Reading a Binding Surface: Edits to a Minibinder Against a HicA Toxin

The residue to notice first on this target is a tryptophan, a broad, greasy side chain on a strand, with a leucine and an isoleucine close by. Around that greasy patch the surface changes character and becomes crowded with arginines. A binder that settles here has to satisfy both neighborhoods at once. The target is a HicA family toxin from Chloroflexota, the toxin half of a type II toxin-antitoxin system. The binder is a minibinder of 71 residues.

Target sequence: MTMARRERRIERLRRSQTDVSPEQLRAALESVGFELVNIVGSHWHYRHPARPGLVSVPFRRPIKRTYVREALEAIDEVMNDGDG
Starting binder sequence: SPEAERILNRFKGRIDRLAKAGASDDEIEALEAEFHSVLEAKGFSEEEIARLGFKLYLHQKQMVAYYAALR

The predicted pose of the binder on its target:
């Protein structure tokens, strides 16, 4: 995946946080290096080595905005570290 | 359930064909979303859909890696 394609995918999520599917959110997390580490109930849990804590992806459509916002914040944290 | 397994196996076969053809991440994502939609239409719970989705996800990762290594 090119950096331009990754950036467009993430920017699309920032603009449209109320219509996000789990497949879209999962793809965005994985594009910046998050890895699936556990599934509990209907939630997929992701981790990135550059930060503490887990990011939750509920497997429902649409995903509640708070989960989308938390995932985007986590993505921003690891992208800022990677960009230096 | 036998119905969930039949649906899962059908979608695994579709993943195999996409992976062999070198399909893009977007094509695979769309197939996984279709799997999700089929399970919703059949009335499976969110928890079961998440677990079945994980099974398809693991299969997809294995097949994509397998065919990438063959190229």
């Amino acid at each position: 995946m090119t950096m331009a394609r990754r950036e467009r995918r993430i920017e699309r999520l920032r603009r449209s946080q109320t219509d996000v599917s789990p497949e879209q959110l999962r793809a965005a997390l994985e594009s910046v290096g998050f890895e699936l580490v556990n599934i509990v109930g209907s939630h997929w849990h992701y981790r990135h080595p550059a930060r503490p804590g887990l990011v939750s992806v509920p497997f429902r459509r649409p995903i509640k905005r708070t989960y989308v916002r938390e995932a985007l914040e986590a993505i921003d944290e690891v992208m800022n570290d990677g960009d230096g | 359930s036998p119905e969930a397994e039949r649906i899962l196996n059908r979608f695994k076969g579709r993943i195999d064909r996409l992976a062999k053809a070198g399909a893009s991440d977007d094509e695979i994502e769309a197939l996984e979303a279709e799997f999700h939609s089929v399970l919703e239409a059949k009335g499976f719970s969110e928890e079961e859909i998440a677990r079945l989705g994980f099974k398809l996800y693991l299969h997809q990762k294995q097949m994509v890696a397998y065919y990438a290594a063959l190229r």

The structures below are models, and every verdict on binding comes from a computed score of the interface, not from a laboratory measurement.

The tryptophan is the target's Trp44, and its greasy neighbors are Leu36 and Ile39. The arginines are Arg5, Arg9, Arg26, Arg60 and Arg61. The binder meets them with two helices. Helix 2 carries a run of acids toward the arginines, while helix 3 lays Phe54 and Tyr57 against Trp44. This starting design is the first current lead, and each variant is compared with whatever lead stands at the time.

The first variant makes one edit on helix 2, Glu32 to Gln. Glu32 to Gln against the current lead, predicted binding: advantage to the current lead. In the lead, Glu32 forms a salt bridge with the target's Arg26. Gln32 rests against the target's Glu23 instead, and elsewhere the binder's Lys61 loses its salt bridge with the target's Glu30. The likely reason is charge, since Gln is neutral and cannot pair ionically with an arginine. The lead is unchanged.

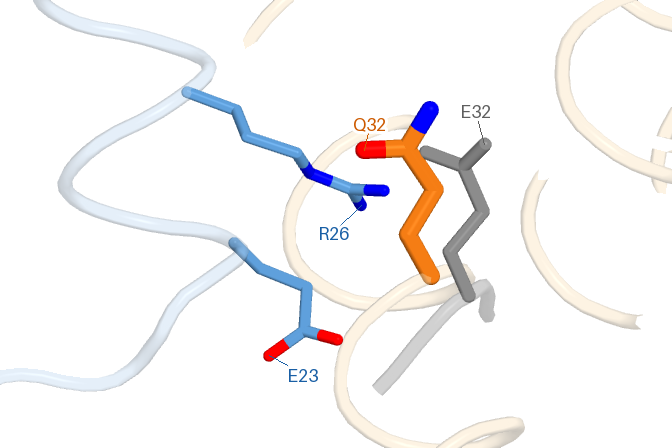
Close-up of Glu32 to Gln, with the old side chain in gray, the new one in orange and the target's Glu23 and Arg26 in blue. Each close-up shows one of several predicted models, with close polar atoms joined by dashes; some don't hold up in repeat predictions, and the text doesn't count them.

The next variant makes two edits on helix 2, Ala33 to Ser and Glu40 to Gln. Where these two are made together, this binder's predicted affinity slips. Ala33 only grazes the target's Glu23 and Arg61, whereas Ser33 sits against Glu23 and hydrogen-bonds to Arg61 through both its backbone and its side chain. Glu40 has a salt bridge with Arg61, and Gln40 keeps only a glancing contact. The lost charge pair may outweigh what Ser33 gains, but the two edits are not separated here. The lead stays as it was.

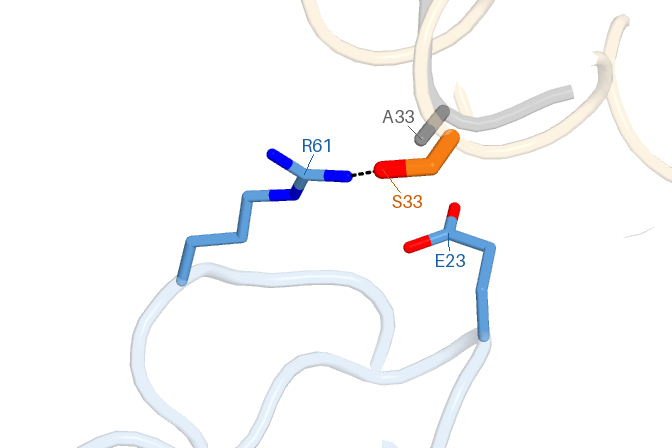
Close-up of Ala33 to Ser, with the target's Glu23 and Arg61.

Position 33 comes up again with Ala33 to Asn alone. The Asn33 form of the binder is predicted to grip the target just as tightly as the current lead. Asn33 rests against the target's Glu23, where Ala33 made only light contact with Glu23 and Arg61. A modest polar contact at this spot may simply add little. The lead keeps Ala33.

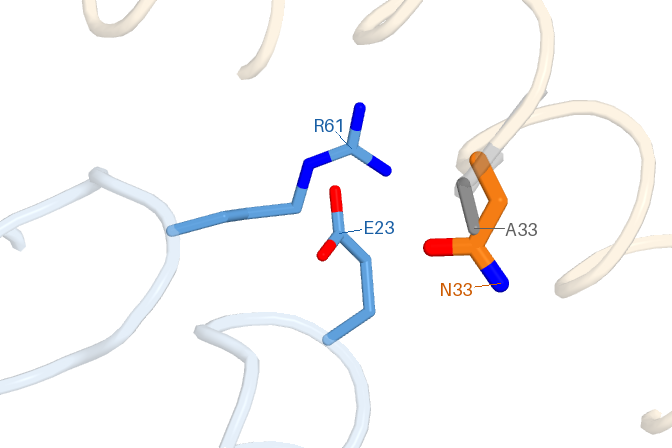
Close-up of Ala33 to Asn, with the target's Glu23 and Arg61.

The next edit is Glu29 to Asp, also on helix 2. Glu29 to Asp against the current lead, predicted binding: advantage to the current lead. Glu29 has a salt bridge with the target's Arg9 and lies against Glu23. Asp29 loses the bridge and just brushes Glu23. The charge is the same, so the shorter side chain of Asp is the probable cause. Glu29 stays.

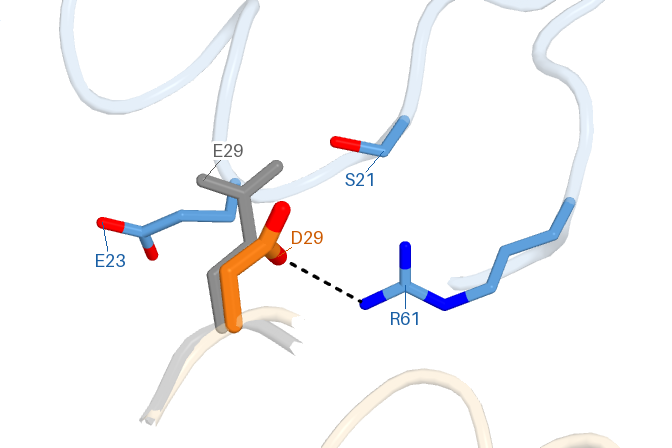
Close-up of Glu29 to Asp, with the old binder laid onto the new pose and the target's Ser21, Glu23 and Arg61.

On helix 3, the next variant makes the edit Arg51 to Gln. Where it is made, this binder's predicted affinity climbs. Arg51 makes only slight contact with the target's Gly41. Gln51 lies against Ile39, and its side chain hydrogen-bonds to the backbone of Gly41, while the binder's Glu46 comes to rest on Ser42. A neutral polar side chain probably suits this spot, where it finds a backbone partner. Gln51 is carried forward into the new lead.

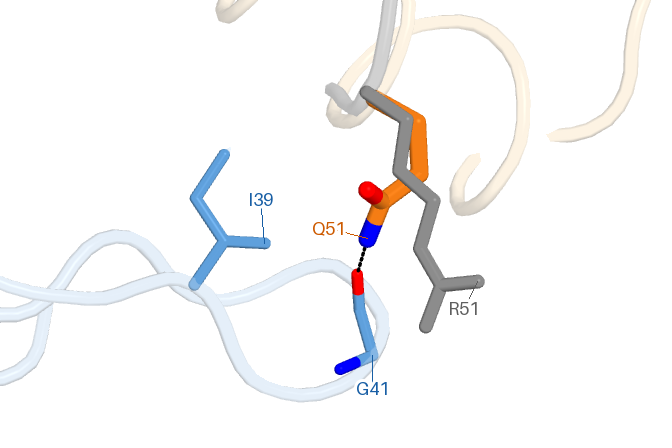
Close-up of Arg51 to Gln, with the target's Ile39 and Gly41.

The following variant pairs Asp25 to Glu on helix 2 with Gly53 to Glu on helix 3. The doubly edited form of the binder is predicted to grip the target far less tightly. In the lead, Asp25 has no steady contact with the target, and Gly53 lightly touches Trp44. For the variant, the model gives no placement that can be trusted, so its new contacts cannot be read. A bulky charged side chain in place of Gly beside Trp44 is a plausible culprit, but the pair leaves this open. Neither edit is kept.

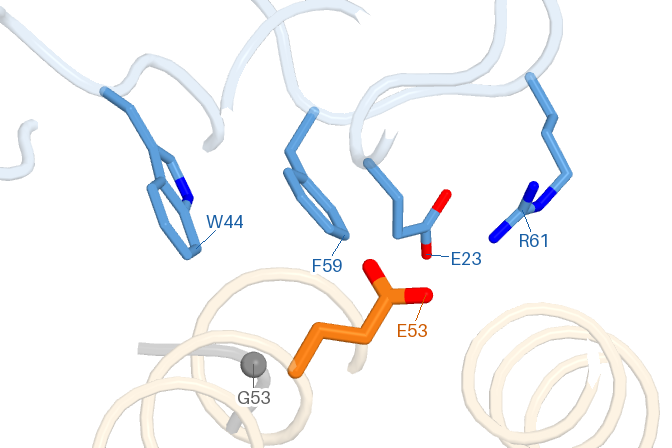
Close-up of Gly53 to Glu, with the target's Glu23, Trp44, Phe59 and Arg61.

Ala33 to Asn now returns, this time in a lead that carries Gln51. Ala33 to Asn against the current lead, predicted binding: a tie. Both Ala33 and Asn33 hydrogen-bond to the target's Arg61 through their backbone, a contact that does not depend on the side chain. Two contacts elsewhere disappear, Glu46 against Ser42 and the salt bridge from Lys61 to Glu30, without a visible cost. Ala33 remains in the lead.

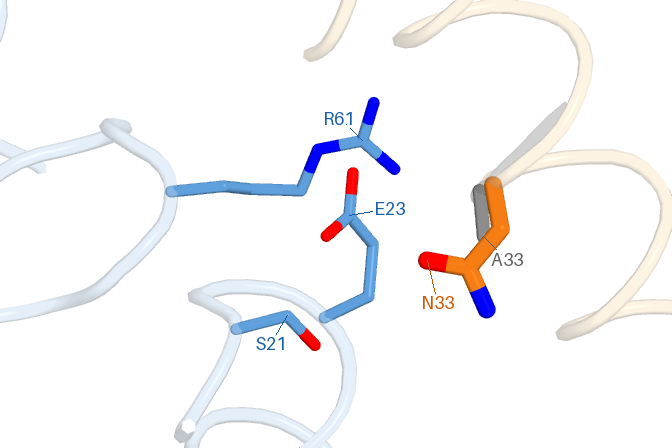
Close-up of Ala33 to Asn in the lead carrying Gln51, with the target's Ser21, Glu23 and Arg61.

Toward the end of helix 3, the next edit is Gln60 to Lys. Where it is made, this binder's predicted affinity climbs. The contacts do not explain why. Gln60 merely skims the target's Arg26, while Lys60 brings a second positive charge near it, and the same two contacts made by Glu46 and Lys61 are lost as in the previous variant. Like charges normally repel, so this result is best remembered as a prediction without a visible reason. Lys60 joins Gln51 in the lead.

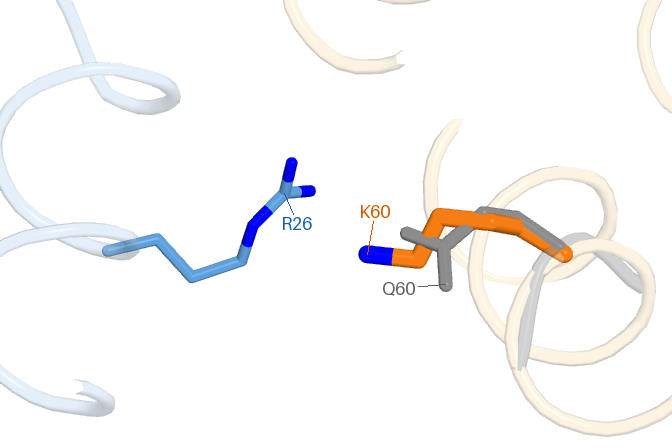
Close-up of Gln60 to Lys, with the target's Arg26.

Position 32 is revisited with Glu32 to Asn. The Asn32 form of the binder is predicted to grip the target far less tightly. The salt bridge from Glu32 to the target's Arg26 is gone, and Asn32 leans on Glu23 instead. The binder's Asp26 also loses its salt bridge with Arg9, and His36 gives up Pro22 and its hydrogen bond to Glu23 while gaining one to Arg61. As with Gln at this position, the missing negative charge is the likeliest reason. Glu32 stays.

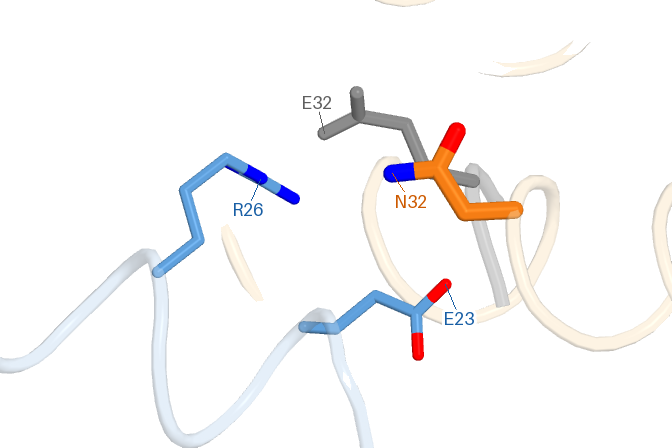
Close-up of Glu32 to Asn, with the target's Glu23 and Arg26.

The next variant combines Ala33 to Gln on helix 2 with Gly53 to Ala on helix 3. Ala33 to Gln with Gly53 to Ala against the current lead, predicted binding: advantage to the variant. Gln33 lies against the target's Glu23, in place of the backbone hydrogen bond from Ala33 to Arg61. Ala53 rests on Phe59, where Gly53 only grazed Trp44 and Phe59. The small methyl group of Ala may add a little greasy contact, but the variant does not show which edit matters. Both are carried forward, alongside Gln51 and Lys60.

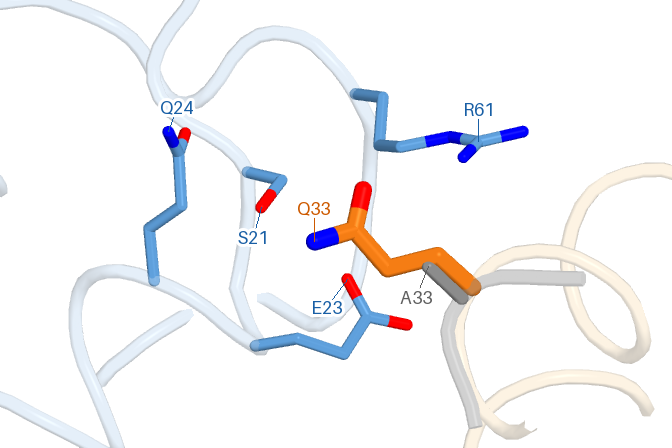
Close-up of Ala33 to Gln, with the target's Ser21, Glu23, Gln24 and Arg61.

Next comes Asp26 to Glu on helix 2. Where it is made, this binder's predicted affinity is preserved. Asp26 has a salt bridge with the target's Arg9. Glu26 bridges both Arg9 and Arg5 and lies against Arg5 as well. The longer acid reaches one more arginine, yet the extra contact brings no predicted gain. The lead keeps Asp26.

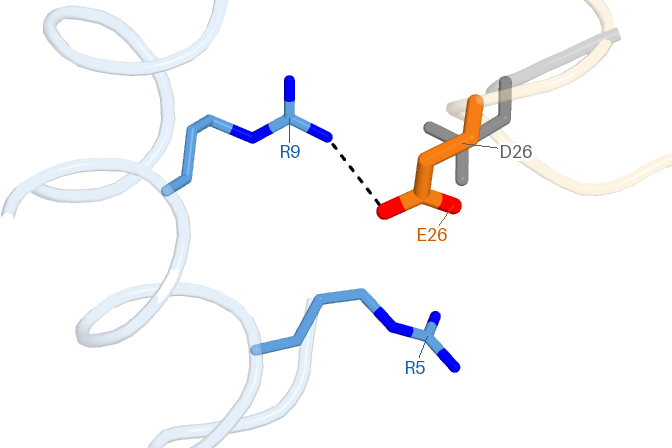
Close-up of Asp26 to Glu, with the target's Arg5 and Arg9.

Two helix 3 positions change together in the next variant, Gln51 to Glu and Ala53 to Leu. This form of the binder is predicted to grip the target far less tightly. Gln51 hydrogen-bonds to the backbone of the target's Gly41, and Glu51 has no steady contact. Leu53 still rests on Phe59, as Ala53 does, but His36 loses its contact with Arg60 and Ala50 loses its backbone hydrogen bond to Trp44. The bulk of Leu may disturb the fit around it, though the share of each edit is unknown. The lead keeps Gln51 and Ala53.

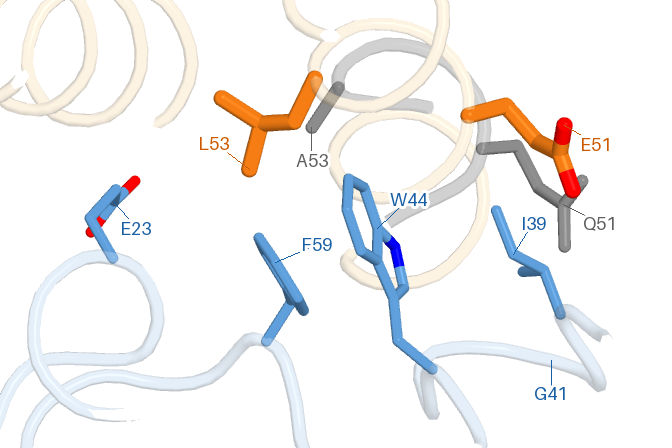
Close-up of Ala53 to Leu and Gln51 to Glu, with the target's Glu23, Ile39, Gly41, Trp44 and Phe59.

The next edit falls on the greasy patch itself, Phe54 to Arg. Phe54 to Arg against the current lead, predicted binding: a tie. Phe54 lies against the target's Leu36, Ile39 and Trp44, and Arg54 touches the same three. The long carbon chain of Arg probably stands in for part of the ring's greasy surface. Elsewhere, Glu29 gains a salt bridge with Arg9 and Gln33 a backbone hydrogen bond to Arg61, while Gln51 loses its bond to Gly41. Phe54 stays in the lead.

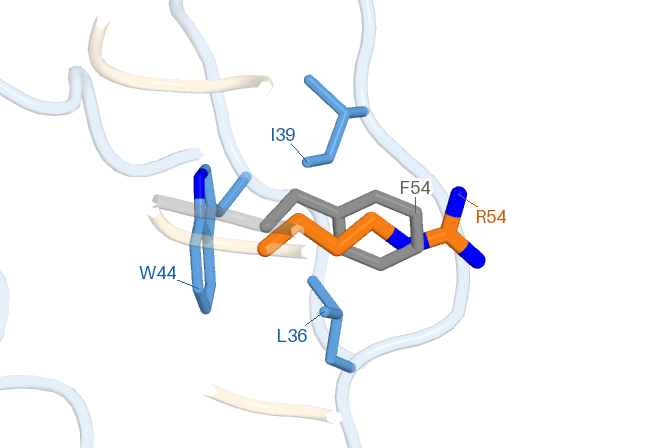
Close-up of Phe54 to Arg, with the target's Leu36, Ile39 and Trp44.

Helix 3 next takes Tyr57 to Ile and Lys60 to Arg together. Where both are made, this binder's predicted affinity slips a long way. Tyr57 touches the target's Arg26, Glu30, Leu36 and Trp44 and hydrogen-bonds to Glu30. Ile57 keeps the other three but loses Glu30 entirely. Arg60, like Lys60, places a positive charge near Arg26. Ile has no polar group to offer Glu30, which may be the main loss, though the edits came as a pair. Tyr57 and Lys60 stay.

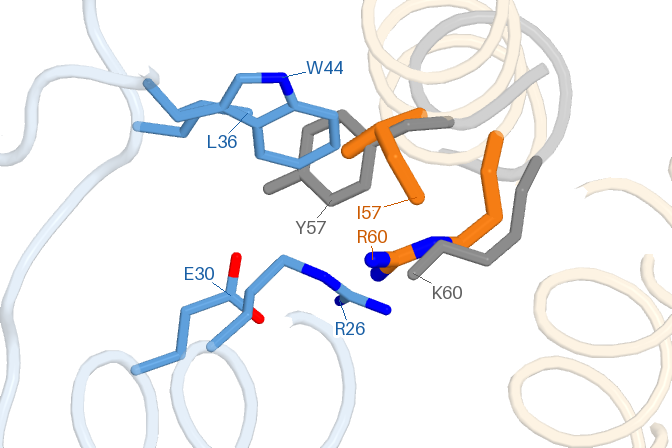
Close-up of Tyr57 to Ile and Lys60 to Arg, with the target's Arg26, Glu30, Leu36 and Trp44.

On helix 2, the next edit is His36 to Tyr. The Tyr36 form of the binder is predicted to grip the target far less tightly. His36 lies among the target's Pro22, Phe59, Arg60 and Arg61 and hydrogen-bonds to Glu23. Tyr36 loses Pro22 and Glu23, and its side chain bonds to the backbone of Arg61 instead. Ser37 and Glu40 both lose their contacts with Arg61. The larger Tyr may crowd this spot and upset its neighbors. His36 stays.

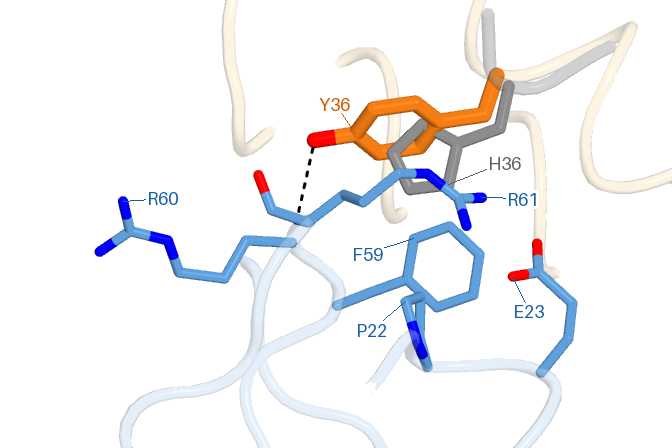
Close-up of His36 to Tyr, with the target's Pro22, Glu23, Phe59, Arg60 and Arg61.

The next variant carries Glu40 to Ala on helix 2 and Glu47 to Gln on helix 3. Glu40 to Ala with Glu47 to Gln against the current lead, predicted binding: large advantage to the current lead. Glu40 has a salt bridge with the target's Arg61, and Ala40 makes no steady contact. Gln47 still rests on Gly41, just as Glu47 does, while His36 loses its contact with Arg61. The missing charge at position 40 is the more visible loss, but the pair does not prove it. Both glutamates stay.

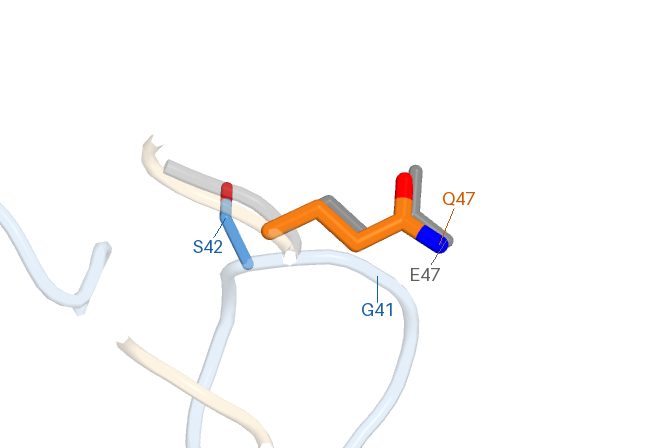
Close-up of Glu47 to Gln, with the target's Gly41 and Ser42.

Position 33 is tested again with Gln33 to Ser. Where it is made, this binder's predicted affinity is preserved. Gln33 lies against the target's Glu23, whereas Ser33 hydrogen-bonds to Arg61 through backbone and side chain. Glu46 trades its salt bridge with Arg60 for contact with Ser42. One set of polar contacts seems to replace another at no net cost. Gln33 stays in the lead.

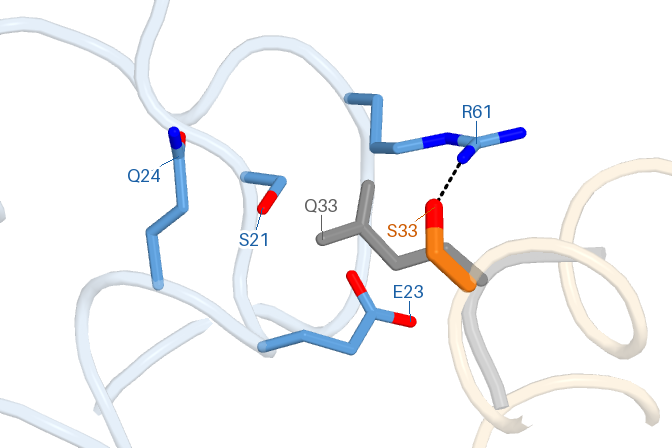
Close-up of Gln33 to Ser, with the target's Ser21, Glu23, Gln24 and Arg61.

The last variant makes the edit Ser37 to Asp on helix 2. The Asp37 form of the binder is predicted to grip the target less tightly. Ser37 hydrogen-bonds to the target's Arg61, and Asp37 forms a salt bridge with the same residue. On paper that looks like a stronger contact, so the contacts do not explain the result. Ser37 stays.

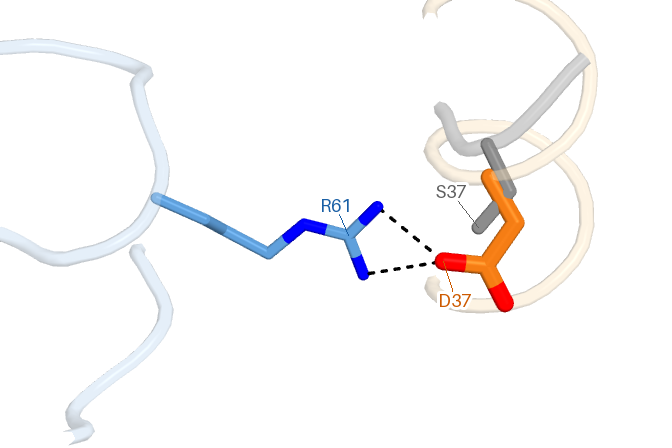
Close-up of Ser37 to Asp, with the target's Arg61.

The overall best is therefore the lead that carries Ala33 to Gln, Arg51 to Gln, Gly53 to Ala and Gln60 to Lys. It is predicted to bind far better than the starting design.

Final binder sequence: SPEAERILNRFKGRIDRLAKAGASDDEIEALEQEFHSVLEAKGFSEEEIAQLAFKLYLHKKQMVAYYAALR

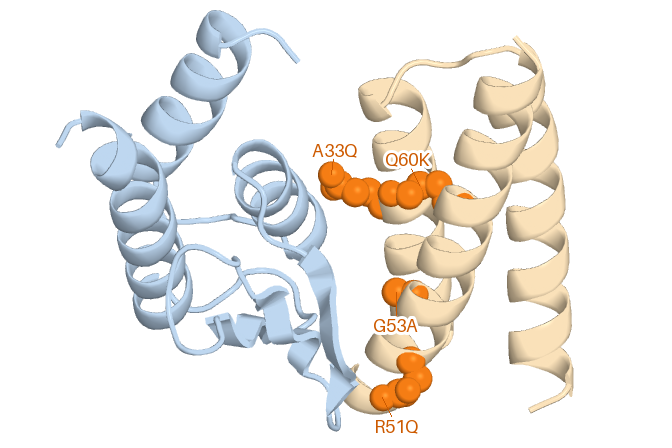
The whole final complex, with the target in pale blue, the binder in pale orange and the side chains that differ from the start shown as orange spheres.

What does this target want from a binder? The predictions favor acids on helix 2 facing the arginines. Position 32 wants Glu, since both neutral replacements do worse. Position 29 wants the length of Glu rather than Asp, while position 26 accepts either acid. Glu at 40 looks important for Arg61, although both of its replacements came with a second edit. More acid is not always better, because Ser is favored over Asp at 37. Position 36 wants His, not Tyr.

On helix 3, the predictions favor a side chain at 54 that can cover Leu36, Ile39 and Trp44, and either Phe or Arg serves. Tyr at 57 adds a polar contact with Glu30 to its greasy ones, and is the safer choice over Ile. Position 51 favors neutral Gln over Arg, and probably over Glu. Position 53 seems to want something small, as Glu and Leu both appear in variants that fare far worse, each with a partner edit. Lys is favored over Gln at 60 for reasons the contacts do not show. Position 33 is forgiving, with Asn matching Ala and Ser matching Gln. The things to avoid are giving up a charge that faces an arginine, and forcing bulk into the tight space beside Trp44 and Phe59.